Changes to an antibody Fv against an EAL domain-containing protein

The starting antibody covered a mixed surface on its target, an EAL domain-containing protein from Actinomycetes: an arginine-rich stretch, several acidic side chains and a hydrophobic patch of isoleucines. Nothing was measured in a lab; the structures were predicted, and each effect was judged from how the model rated the interface.

Target sequence: MTVTTDRATGVADDPRDLVSPETFDKITDFLVTRHRVTRRYAERVFAQTLVFLKAVADNPDIRIVPDISVDPGWHAFIEHTIEYAEFCDPVAGRFLHHVPIMIEDIGSGAVMARTIPALHATGYQVDMEFWETGESCCPPQPCF

Starting Fv: VH: QVQLQESGPGLVKPSETLSLTCTVSGFSISSYAWHWVRQAPGKGLEWLGVIRKYEGPSYNTPFTSRLTISVDTSKNQFSLKLSSVTAADTAVYYCARSKKRAFDHWGQGTLVTVSS VL: EIVLTQSPDFQSVTPKEKVTITCRASQSVDLALHWYQQKPDQSPKLLIKHIALLESGIPSRFSGSGSGTDFTLTINSLEAEDAATYYCQQGYYFASTFGQGTKLEIK

Backbone model:
Amino acid sequence: MTVTTDRATGVADDPRDLVSPETFDKITDFLVTRHRVTRRYAERVFAQTLVFLKAVADNPDIRIVPDISVDPGWHAFIEHTIEYAEFCDPVAGRFLHHVPIMIEDIGSGAVMARTIPALHATGYQVDMEFWETGESCCPPQPCF
Amino acid sequence: QVQLQESGPGLVKPSETLSLTCTVSGFSISSYAWHWVRQAPGKGLEWLGVIRKYEGPSYNTPFTSRLTISVDTSKNQFSLKLSSVTAADTAVYYCARSKKRAFDHWGQGTLVTVSS
Amino acid sequence: EIVLTQSPDFQSVTPKEKVTITCRASQSVDLALHWYQQKPDQSPKLLIKHIALLESGIPSRFSGSGSGTDFTLTINSLEAEDAATYYCQQGYYFASTFGQGTKLEIK
Repeated sequence: MTVTTDRATGVADDPRDLVSPETFDKITDFLVTRHRVTRRYAERVFAQTLVFLKAVADNPDIRIVPDISVDPGWHAFIEHTIEYAEFCDPVAGRFLHHVPIMIEDIGSGAVMARTIPALHATGYQVDMEFWETGESCCPPQPCF
Repeated sequence: QVQLQESGPGLVKPSETLSLTCTVSGFSISSYAWHWVRQAPGKGLEWLGVIRKYEGPSYNTPFTSRLTISVDTSKNQFSLKLSSVTAADTAVYYCARSKKRAFDHWGQGTLVTVSS
Repeated sequence: EIVLTQSPDFQSVTPKEKVTITCRASQSVDLALHWYQQKPDQSPKLLIKHIALLESGIPSRFSGSGSGTDFTLTINSLEAEDAATYYCQQGYYFASTFGQGTKLEIK
């Protein structure tokens, strides 16, 4: 029997599997305290942070940026330098430096047009509520 | 287009429960965040609370003991119940959607008066 | 709690003039500062999101600027229809707060 990935069955992988349960809980707890969000919302933010960082790792030659709703997860992770380095080594083979969001990144949609395909290419679950650009979104499909 | 419409009684007696419903059309209430905001006559905007379908509600601190926000996805509605009302709860009540923490859609508002 | 303090509370202005309204936050709100217009007997309307991004359908005479704790809404050439109350709002938390409002009237 050939063991197949969730990708082979059409099911995207769970981004929480990119770190240990201990790391996931630690960053999530930090987000709850720092940003005054519910635990479940913080888990969604950090899960999408992990998808984004995997996309950064897979695409060293392009500039992609997190959505403003996701960026807090990246800041929280970097502040936990030991856990962040332990993530970066196997996933990217290099330290993944934070790239600041510019206001024009939020509004124009141009950088999101690069970022969203890179997220899907990781094979991890992408929660489009966090990556939506502009006004019109036609669930369940992405809108561009 | 996303449209929000508040409904409920315009007059509530002191000590009773104020109950309002927001009906959402043009978008599924299962995504994004759905808020109640009020405005006392001649006053500014006061945030009351939020609900997200899968994360549940959160309330402004002064209202945690009196306020309940709930969602009914089958009707695409979310609701507010504020118990033990006084004249200080007289206000225009708005429902609103937030997207990336900005309130991009608002209901028309409904005046609720608390009076004997 | 993040407190937003607007200035001025009230301003009476001549048409075609430039109007500046300020909002100061008690702590940094990062990019999560938004502006609303509320005309008499109407719901608030989102004008500007994330400091400087005009919402769709908002005239270009409106602009926003600032960073961190200090923010400005500018109406470059005031029109009569701009008579309204203007609010800033922080979206740093879901538990939003609003400025106390700035009422603009036309002379």

Binder residues carry H: for the heavy chain or L: for the light chain, and unprefixed residues belong to the target. Numbering runs sequentially along each chain rather than by an antibody scheme. The starting Fv was the first working design.

1. The first mutant changed H:tyrosine 32 to leucine in CDR-H1 and H:glutamate 55 to aspartate in CDR-H2. The tyrosine had hydrogen-bonded to Glu129 and Glu132, and the glutamate had formed a salt bridge with Arg44. The pair ranked better and became the working design. H:Leu32 only grazed Glu129, while H:Asp55 kept the bridge and added a backbone hydrogen bond to Thr38. New bonds also joined H:Thr61 to Arg36 and L:Phe94 to His35. The shorter acid may have let the basic stretch settle closer, though neither change was tested alone.

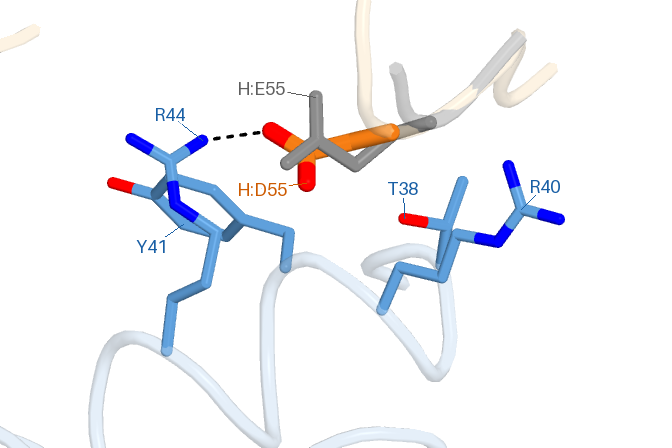
H:glutamate 55 to aspartate, with the old side chain gray, the new one orange, and target Thr38, Arg40, Tyr41 and Arg44 blue. In every panel, a dashed line is a polar contact in that particular model; only those that persist from model to model count as bonds in the text.

2. Next came H:tyrosine 54 to asparagine and H:lysine 100 to asparagine. The tyrosine had brushed Arg40, whereas the CDR-H3 lysine had paired with Asp67, rested on Ile68 and bonded to the backbone of Phe130 and Glu132. This mutant scored below the working design. Both asparagines made only glancing contacts. A short, neutral amide probably could not replace the lysine's reach and charge.

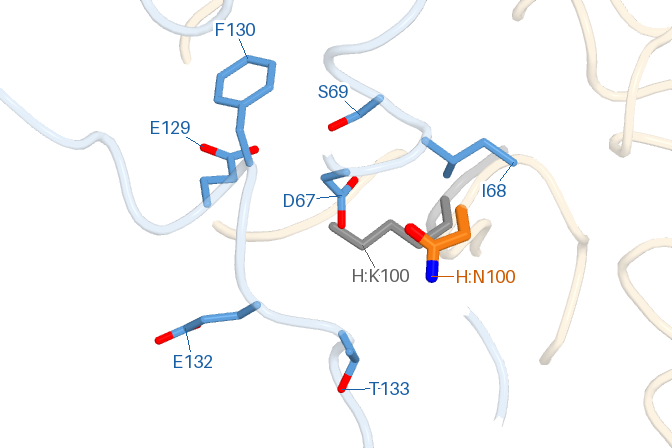
H:lysine 100 to asparagine, near Asp67, Ile68, Phe130 and Glu132.

3. H:proline 57 to threonine, at the edge of Thr38, accompanied H:lysine 100 to arginine, at the Asp67 salt bridge. Together they were predicted to weaken binding. H:Thr57 stayed peripheral, and H:Arg100 kept the bridge but lost the bond to Phe130. The bonds from H:Thr61 and L:Phe94 also disappeared. The broad guanidinium group may have fitted the backbone oxygens less well than lysine's compact amine.

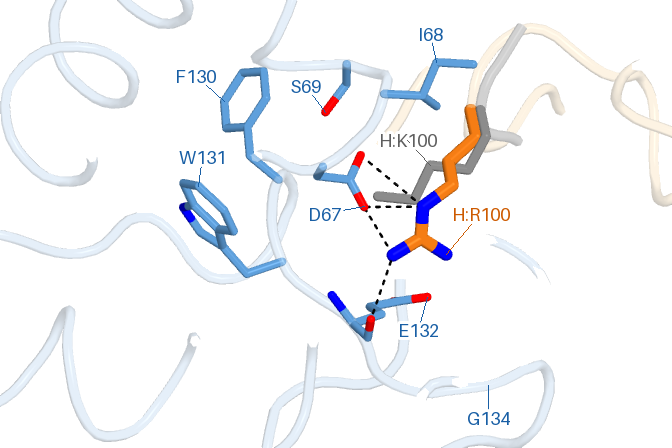
H:lysine 100 to arginine, with Asp67, Ile68, Phe130 and Glu132.

4. This mutant combined H:arginine 101 to leucine, L:tyrosine 92 to asparagine and L:tyrosine 93 to glutamate. The arginine had skimmed Tyr41 and Ser69. Both CDR-L3 tyrosines had lain against His35, with L:Tyr93 also reaching Arg34. The combination ranked far worse, and the model could not place it reliably. Losing the aromatic surface around His35 was a plausible cause.

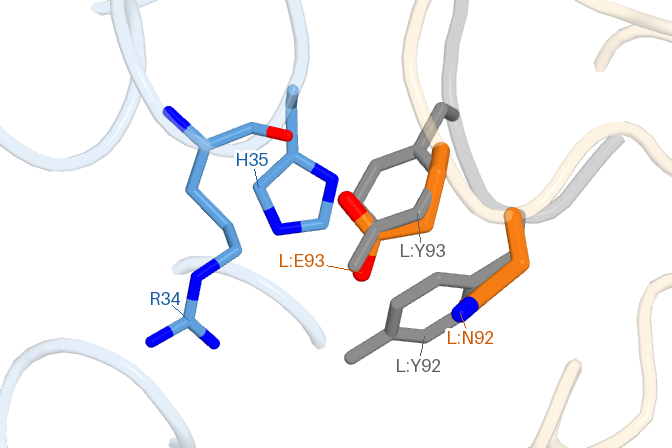
L:tyrosine 92 to asparagine and L:tyrosine 93 to glutamate, overlaid on the earlier pose beside Arg34 and His35.

5. H:arginine 97 to lysine was paired with L:histidine 50 to methionine. The arginine had just reached Glu135, and the CDR-L2 histidine had sat against Ile68 and Ile106. The changes were computed to be unfavorable. H:Lys97 had no stable partner, L:Met50 retained both isoleucines, and L:Leu53 lost Gly107. These small differences did not clearly explain the result.

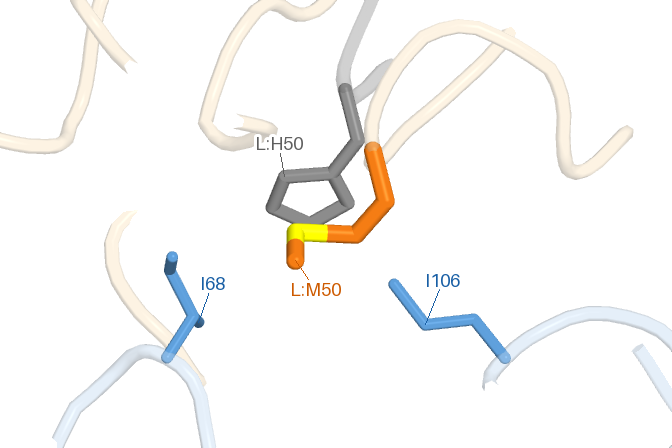
L:histidine 50 to methionine, beside Ile68 and Ile106.

6. The changes were H:phenylalanine 27 to asparagine and H:aspartate 55 to leucine. The phenylalanine had lightly touched Pro139, while the aspartate had nestled among Thr38, Arg40, Tyr41 and Arg44. By the model, this mutant was far less likely to bind. No dependable pose emerged. Leucine cannot balance an arginine's charge, so losing the Arg44 salt bridge may have contributed.

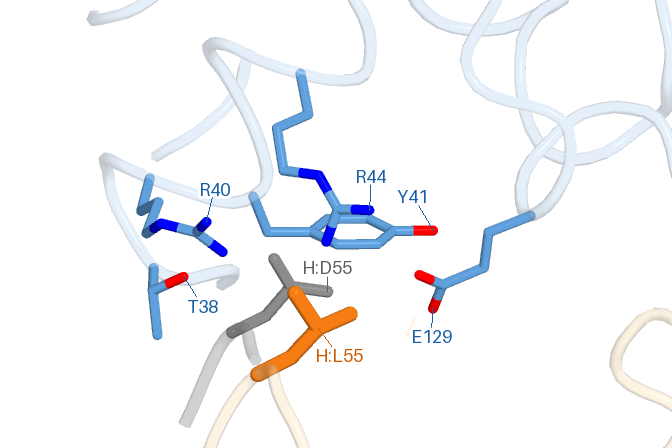
H:aspartate 55 to leucine, with Thr38, Arg40, Tyr41 and Arg44.

7. H:aspartate 55 to asparagine, opposite Arg44, came with L:leucine 53 to proline, where the leucine had covered Ile103, Ile106 and Gly107. The mutant scored far below the working design, and its placement was uncertain. Asparagine kept aspartate's size without its charge, while proline shortened a hydrophobic side chain and constrained the backbone. Either could have been responsible.

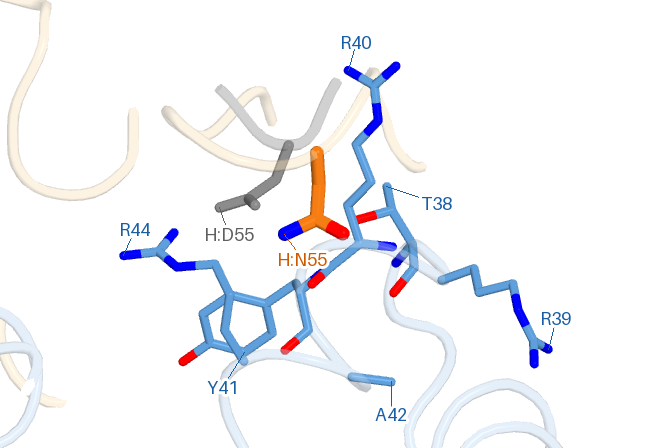
H:aspartate 55 to asparagine, laid onto the earlier pose near Thr38, Arg40, Tyr41 and Arg44.

8. H:arginine 52 to tyrosine joined H:lysine 99 to histidine. The arginine had leaned on Tyr41 and paired with Glu129; the lysine had paired with Glu135 and bonded to the Gly134 backbone. The mutant ranked about the same and was not kept. In a shifted pose, H:Tyr52 retained Tyr41 and hydrogen-bonded to Arg44 and Glu129, while H:His99 bonded to the backbone of Glu129, Glu132 and Thr133. These bonds perhaps offset the lost salt bridges.

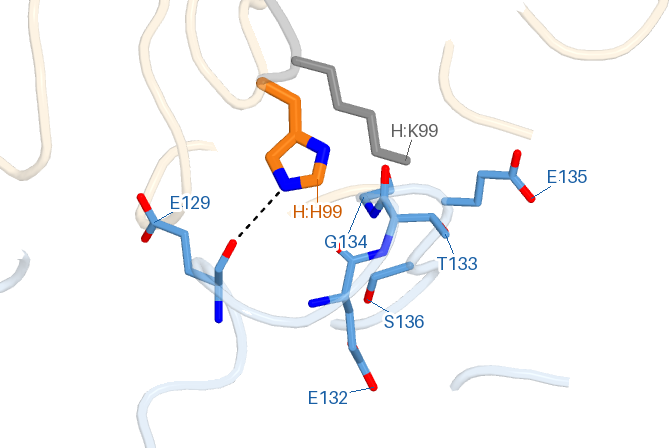
H:lysine 99 to histidine, among Glu129, Glu132, Thr133, Gly134 and Glu135.

9. CDR-H2 received H:arginine 52 to asparagine, H:aspartate 55 to glycine and H:proline 57 to threonine. The arginine had engaged Tyr41 and Glu129, the aspartate had bridged to Arg44, and the proline had grazed Thr38. Binding was predicted to weaken greatly, with no trustworthy arrangement of the complex. Removing both charged side chains probably left this loop little to hold on with.

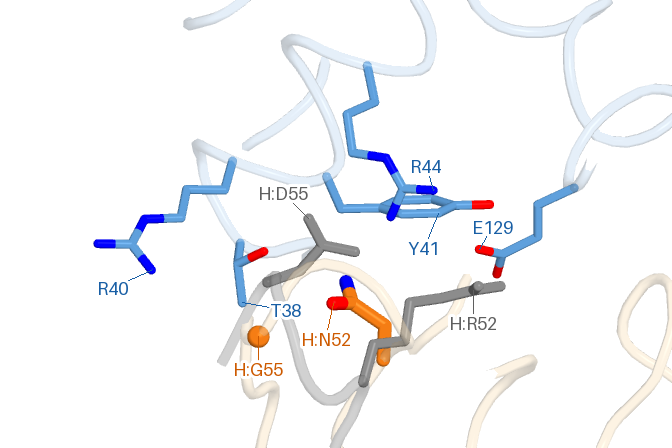
H:aspartate 55 to glycine and H:arginine 52 to asparagine, superimposed on the earlier pose with Thr38, Arg40, Tyr41 and Arg44.

10. H:tyrosine 54 to glycine was made with L:phenylalanine 94 to asparagine. The tyrosine had scarcely met Arg40, and the phenylalanine had rested on Val37 while sharing a backbone hydrogen bond with His35. This mutant scored above the working design and replaced it. H:Gly54 bonded through its backbone to Arg40, and L:Asn94 kept the earlier contacts while adding a bond to the Arg36 backbone. Glycine's flexibility, asparagine's polar amide or both may have improved the fit.

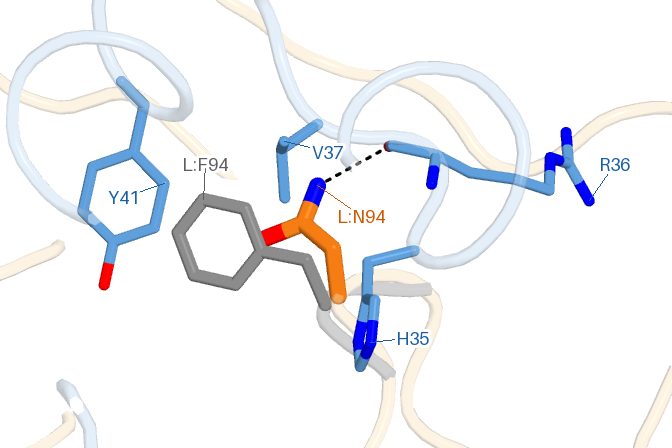
L:phenylalanine 94 to asparagine, alongside His35, Arg36, Val37 and Tyr41.

11. This mutant carried H:aspartate 55 to leucine, H:arginine 101 to tyrosine and L:isoleucine 51 to alanine. The old residues had, respectively, paired with Arg44, brushed Tyr41 and pressed against Ile103. It ranked much worse, and its contacts could not be assigned with confidence. The missing acid was again a suspect, possibly compounded by less hydrophobic cover for Ile103.

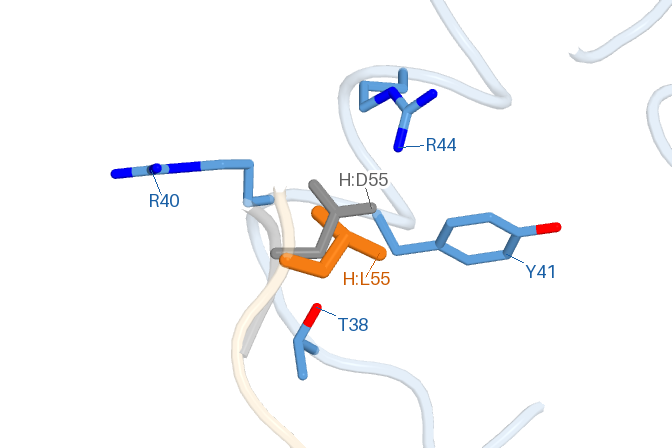
H:aspartate 55 to leucine, mapped onto the earlier pose beside Thr38, Arg40, Tyr41 and Arg44.

12. H:arginine 52 to tryptophan, against Tyr41, was combined with L:histidine 50 to aspartate, against Ile68 and Ile106. The pair was computed to be strongly unfavorable, and the model found no convincing pose. Burying a carboxylate between isoleucines was probably costly, although the bulky tryptophan could also have interfered.

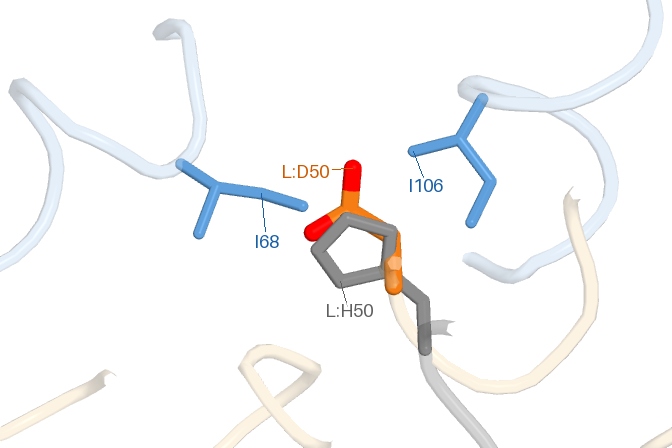
L:histidine 50 to aspartate, with Ile68 and Ile106.

13. H:arginine 52 to phenylalanine and H:aspartate 55 to serine replaced neighbors of Tyr41, the aspartate also being the partner of Arg44. The model rated this mutant much less likely to bind and left its position unresolved. Since an aromatic residue at H:52 had been tolerated in mutant 8, loss of the acid seemed the likelier cause.

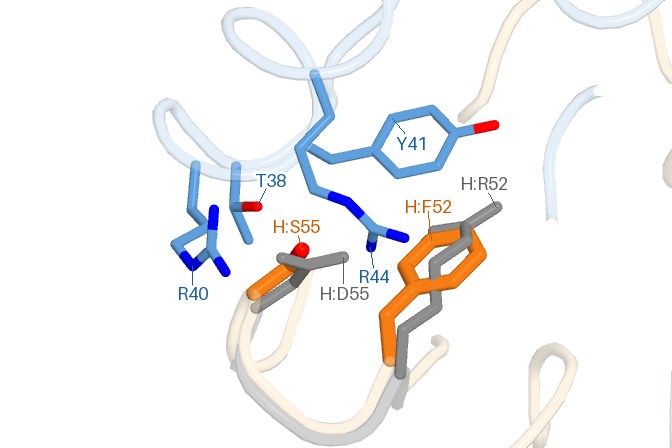
H:aspartate 55 to serine and H:arginine 52 to phenylalanine, near Thr38, Arg40, Tyr41 and Arg44.

14. H:serine 58 to glutamine accompanied L:leucine 31 to methionine. The serine had skirted Arg36, Val37 and Thr38, and the CDR-L1 leucine had contacted Ile68, Ile101 and Met102. The mutant scored far below the working design. H:Gln58 bonded to the backbone of Arg36 and Thr38, but H:Asp55 and H:Thr61 lost their own bonds to that stretch. L:Met31 traded Ile68 and Met102 for Ile103 and Ile106. The longer side chains may have gained contacts at the expense of more useful ones.

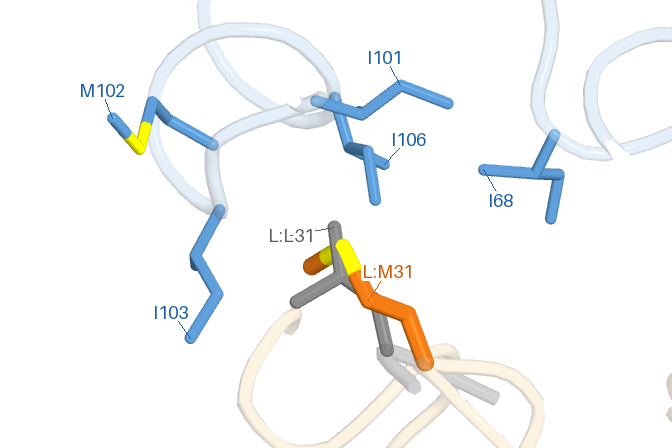
L:leucine 31 to methionine, among Ile68, Ile101, Met102, Ile103 and Ile106.

15. H:arginine 52 to asparagine came with the reversion of L:asparagine 94 to phenylalanine. The arginine had rested on Tyr41, and the asparagine had bonded to His35 and Arg36. This mutant ranked worse. H:Asn52 lost Tyr41, while L:Phe94 lay against Val37 and Tyr41 without either hydrogen bond. That suggested a preference for polar contacts at L:94, though the change at H:52 may have shared the cost.

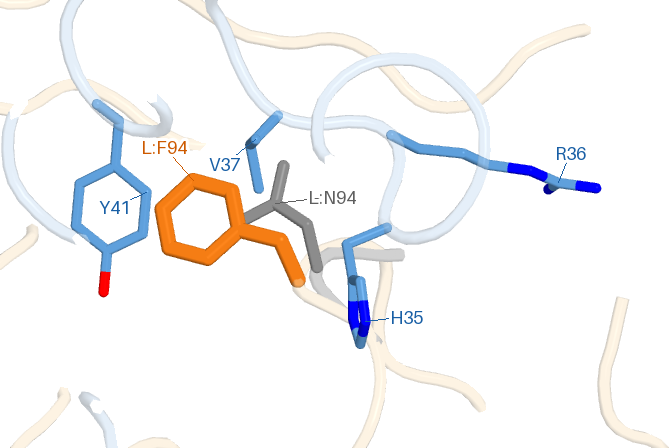
L:asparagine 94 to phenylalanine, beside His35, Arg36, Val37 and Tyr41.

16. H:arginine 97 to leucine was tried with L:alanine 52 to valine. The arginine had by now formed a salt bridge with Glu135, and the alanine had touched Ile103. The changes were predicted to weaken binding sharply. H:Leu97 made no lasting contact. L:Val52 still met Ile103, but L:Ile51 and L:Leu53 no longer did. The branched valine may have pushed its neighbors off the patch, adding to the loss of the bridge.

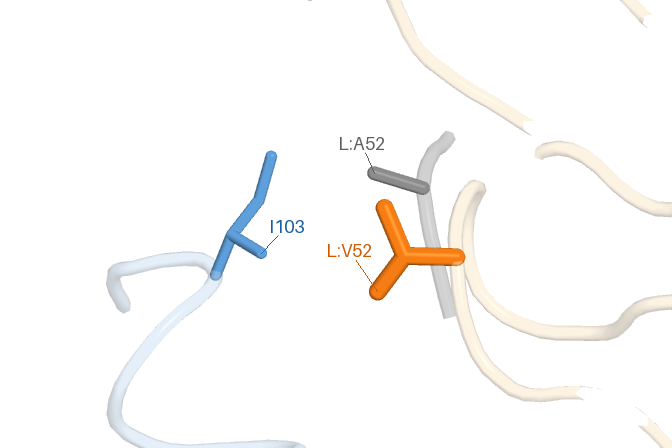
L:alanine 52 to valine, next to Ile103.

17. H:proline 57 to alanine, H:arginine 101 to histidine and L:aspartate 30 to arginine were made together. The proline and arginine had grazed Thr38 and Tyr41 respectively, and the aspartate had sat near the similarly charged Asp71. The set was computed to be favorable and was kept. H:Ala57 and H:His101 remained peripheral, while L:Arg30 settled against His75. Elsewhere, H:Phe27 met Cys138, and hydrogen bonds linked H:Lys100 to Phe130 and L:Tyr92 to His35. Relief of charge repulsion was a plausible reason, but no mutant isolated it.

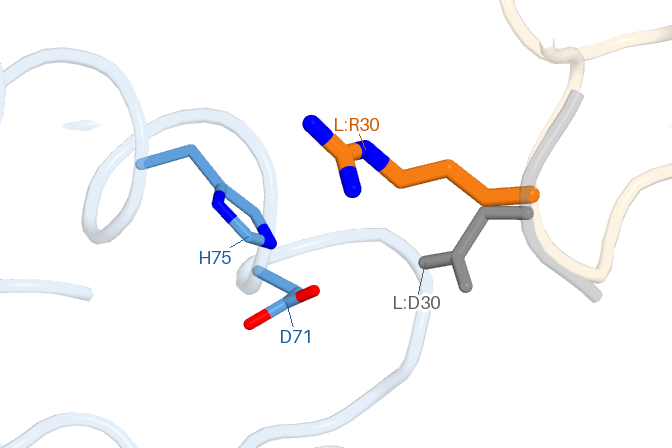
L:aspartate 30 to arginine, with Asp71 and His75.

Mutant 17 was the best design overall, ranking far better than the start with a confidently predicted interface. It carried H:Leu32 and H:Asp55 from mutant 1, H:Gly54 and L:Asn94 from mutant 10, and its own H:Ala57, H:His101 and L:Arg30.

Final Fv: VH: QVQLQESGPGLVKPSETLSLTCTVSGFSISSLAWHWVRQAPGKGLEWLGVIRKGDGASYNTPFTSRLTISVDTSKNQFSLKLSSVTAADTAVYYCARSKKHAFDHWGQGTLVTVSS VL: EIVLTQSPDFQSVTPKEKVTITCRASQSVRLALHWYQQKPDQSPKLLIKHIALLESGIPSRFSGSGSGTDFTLTINSLEAEDAATYYCQQGYYNASTFGQGTKLEIK

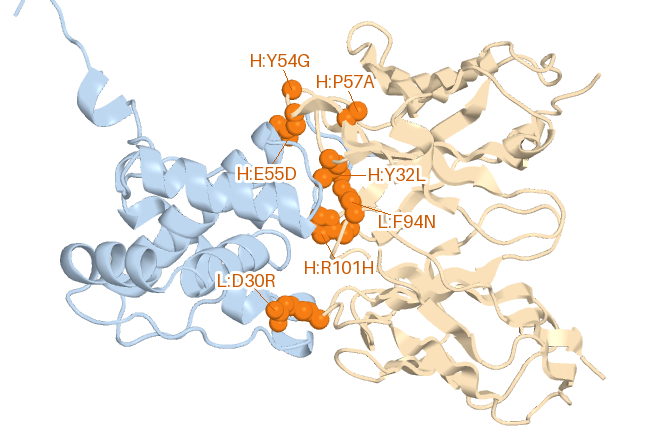
The final complex, with the target pale blue, the binder pale orange, and side chains that differ from the start as orange spheres.

Because changes always came in groups, the preferences at single positions remained inferences. The predictions favored an acid at H:55, preferably aspartate, facing Arg44, and lysine at H:100 reaching Asp67 and the nearby backbone. On the isoleucine patch they favored uncharged, closely fitting side chains: L:Leu31, L:His50, L:Ile51, a small L:Ala52 and L:Leu53. Along the basic stretch they favored tyrosines at L:92 and L:93, a hydrogen-bonding asparagine at L:94, glycine at H:54, and arginine or tyrosine at H:52 against Tyr41. They argued against neutralizing H:55, replacing H:Arg97, placing an acid against the isoleucines or near Asp71, putting proline at L:53, and adding bulk at H:58 or L:52.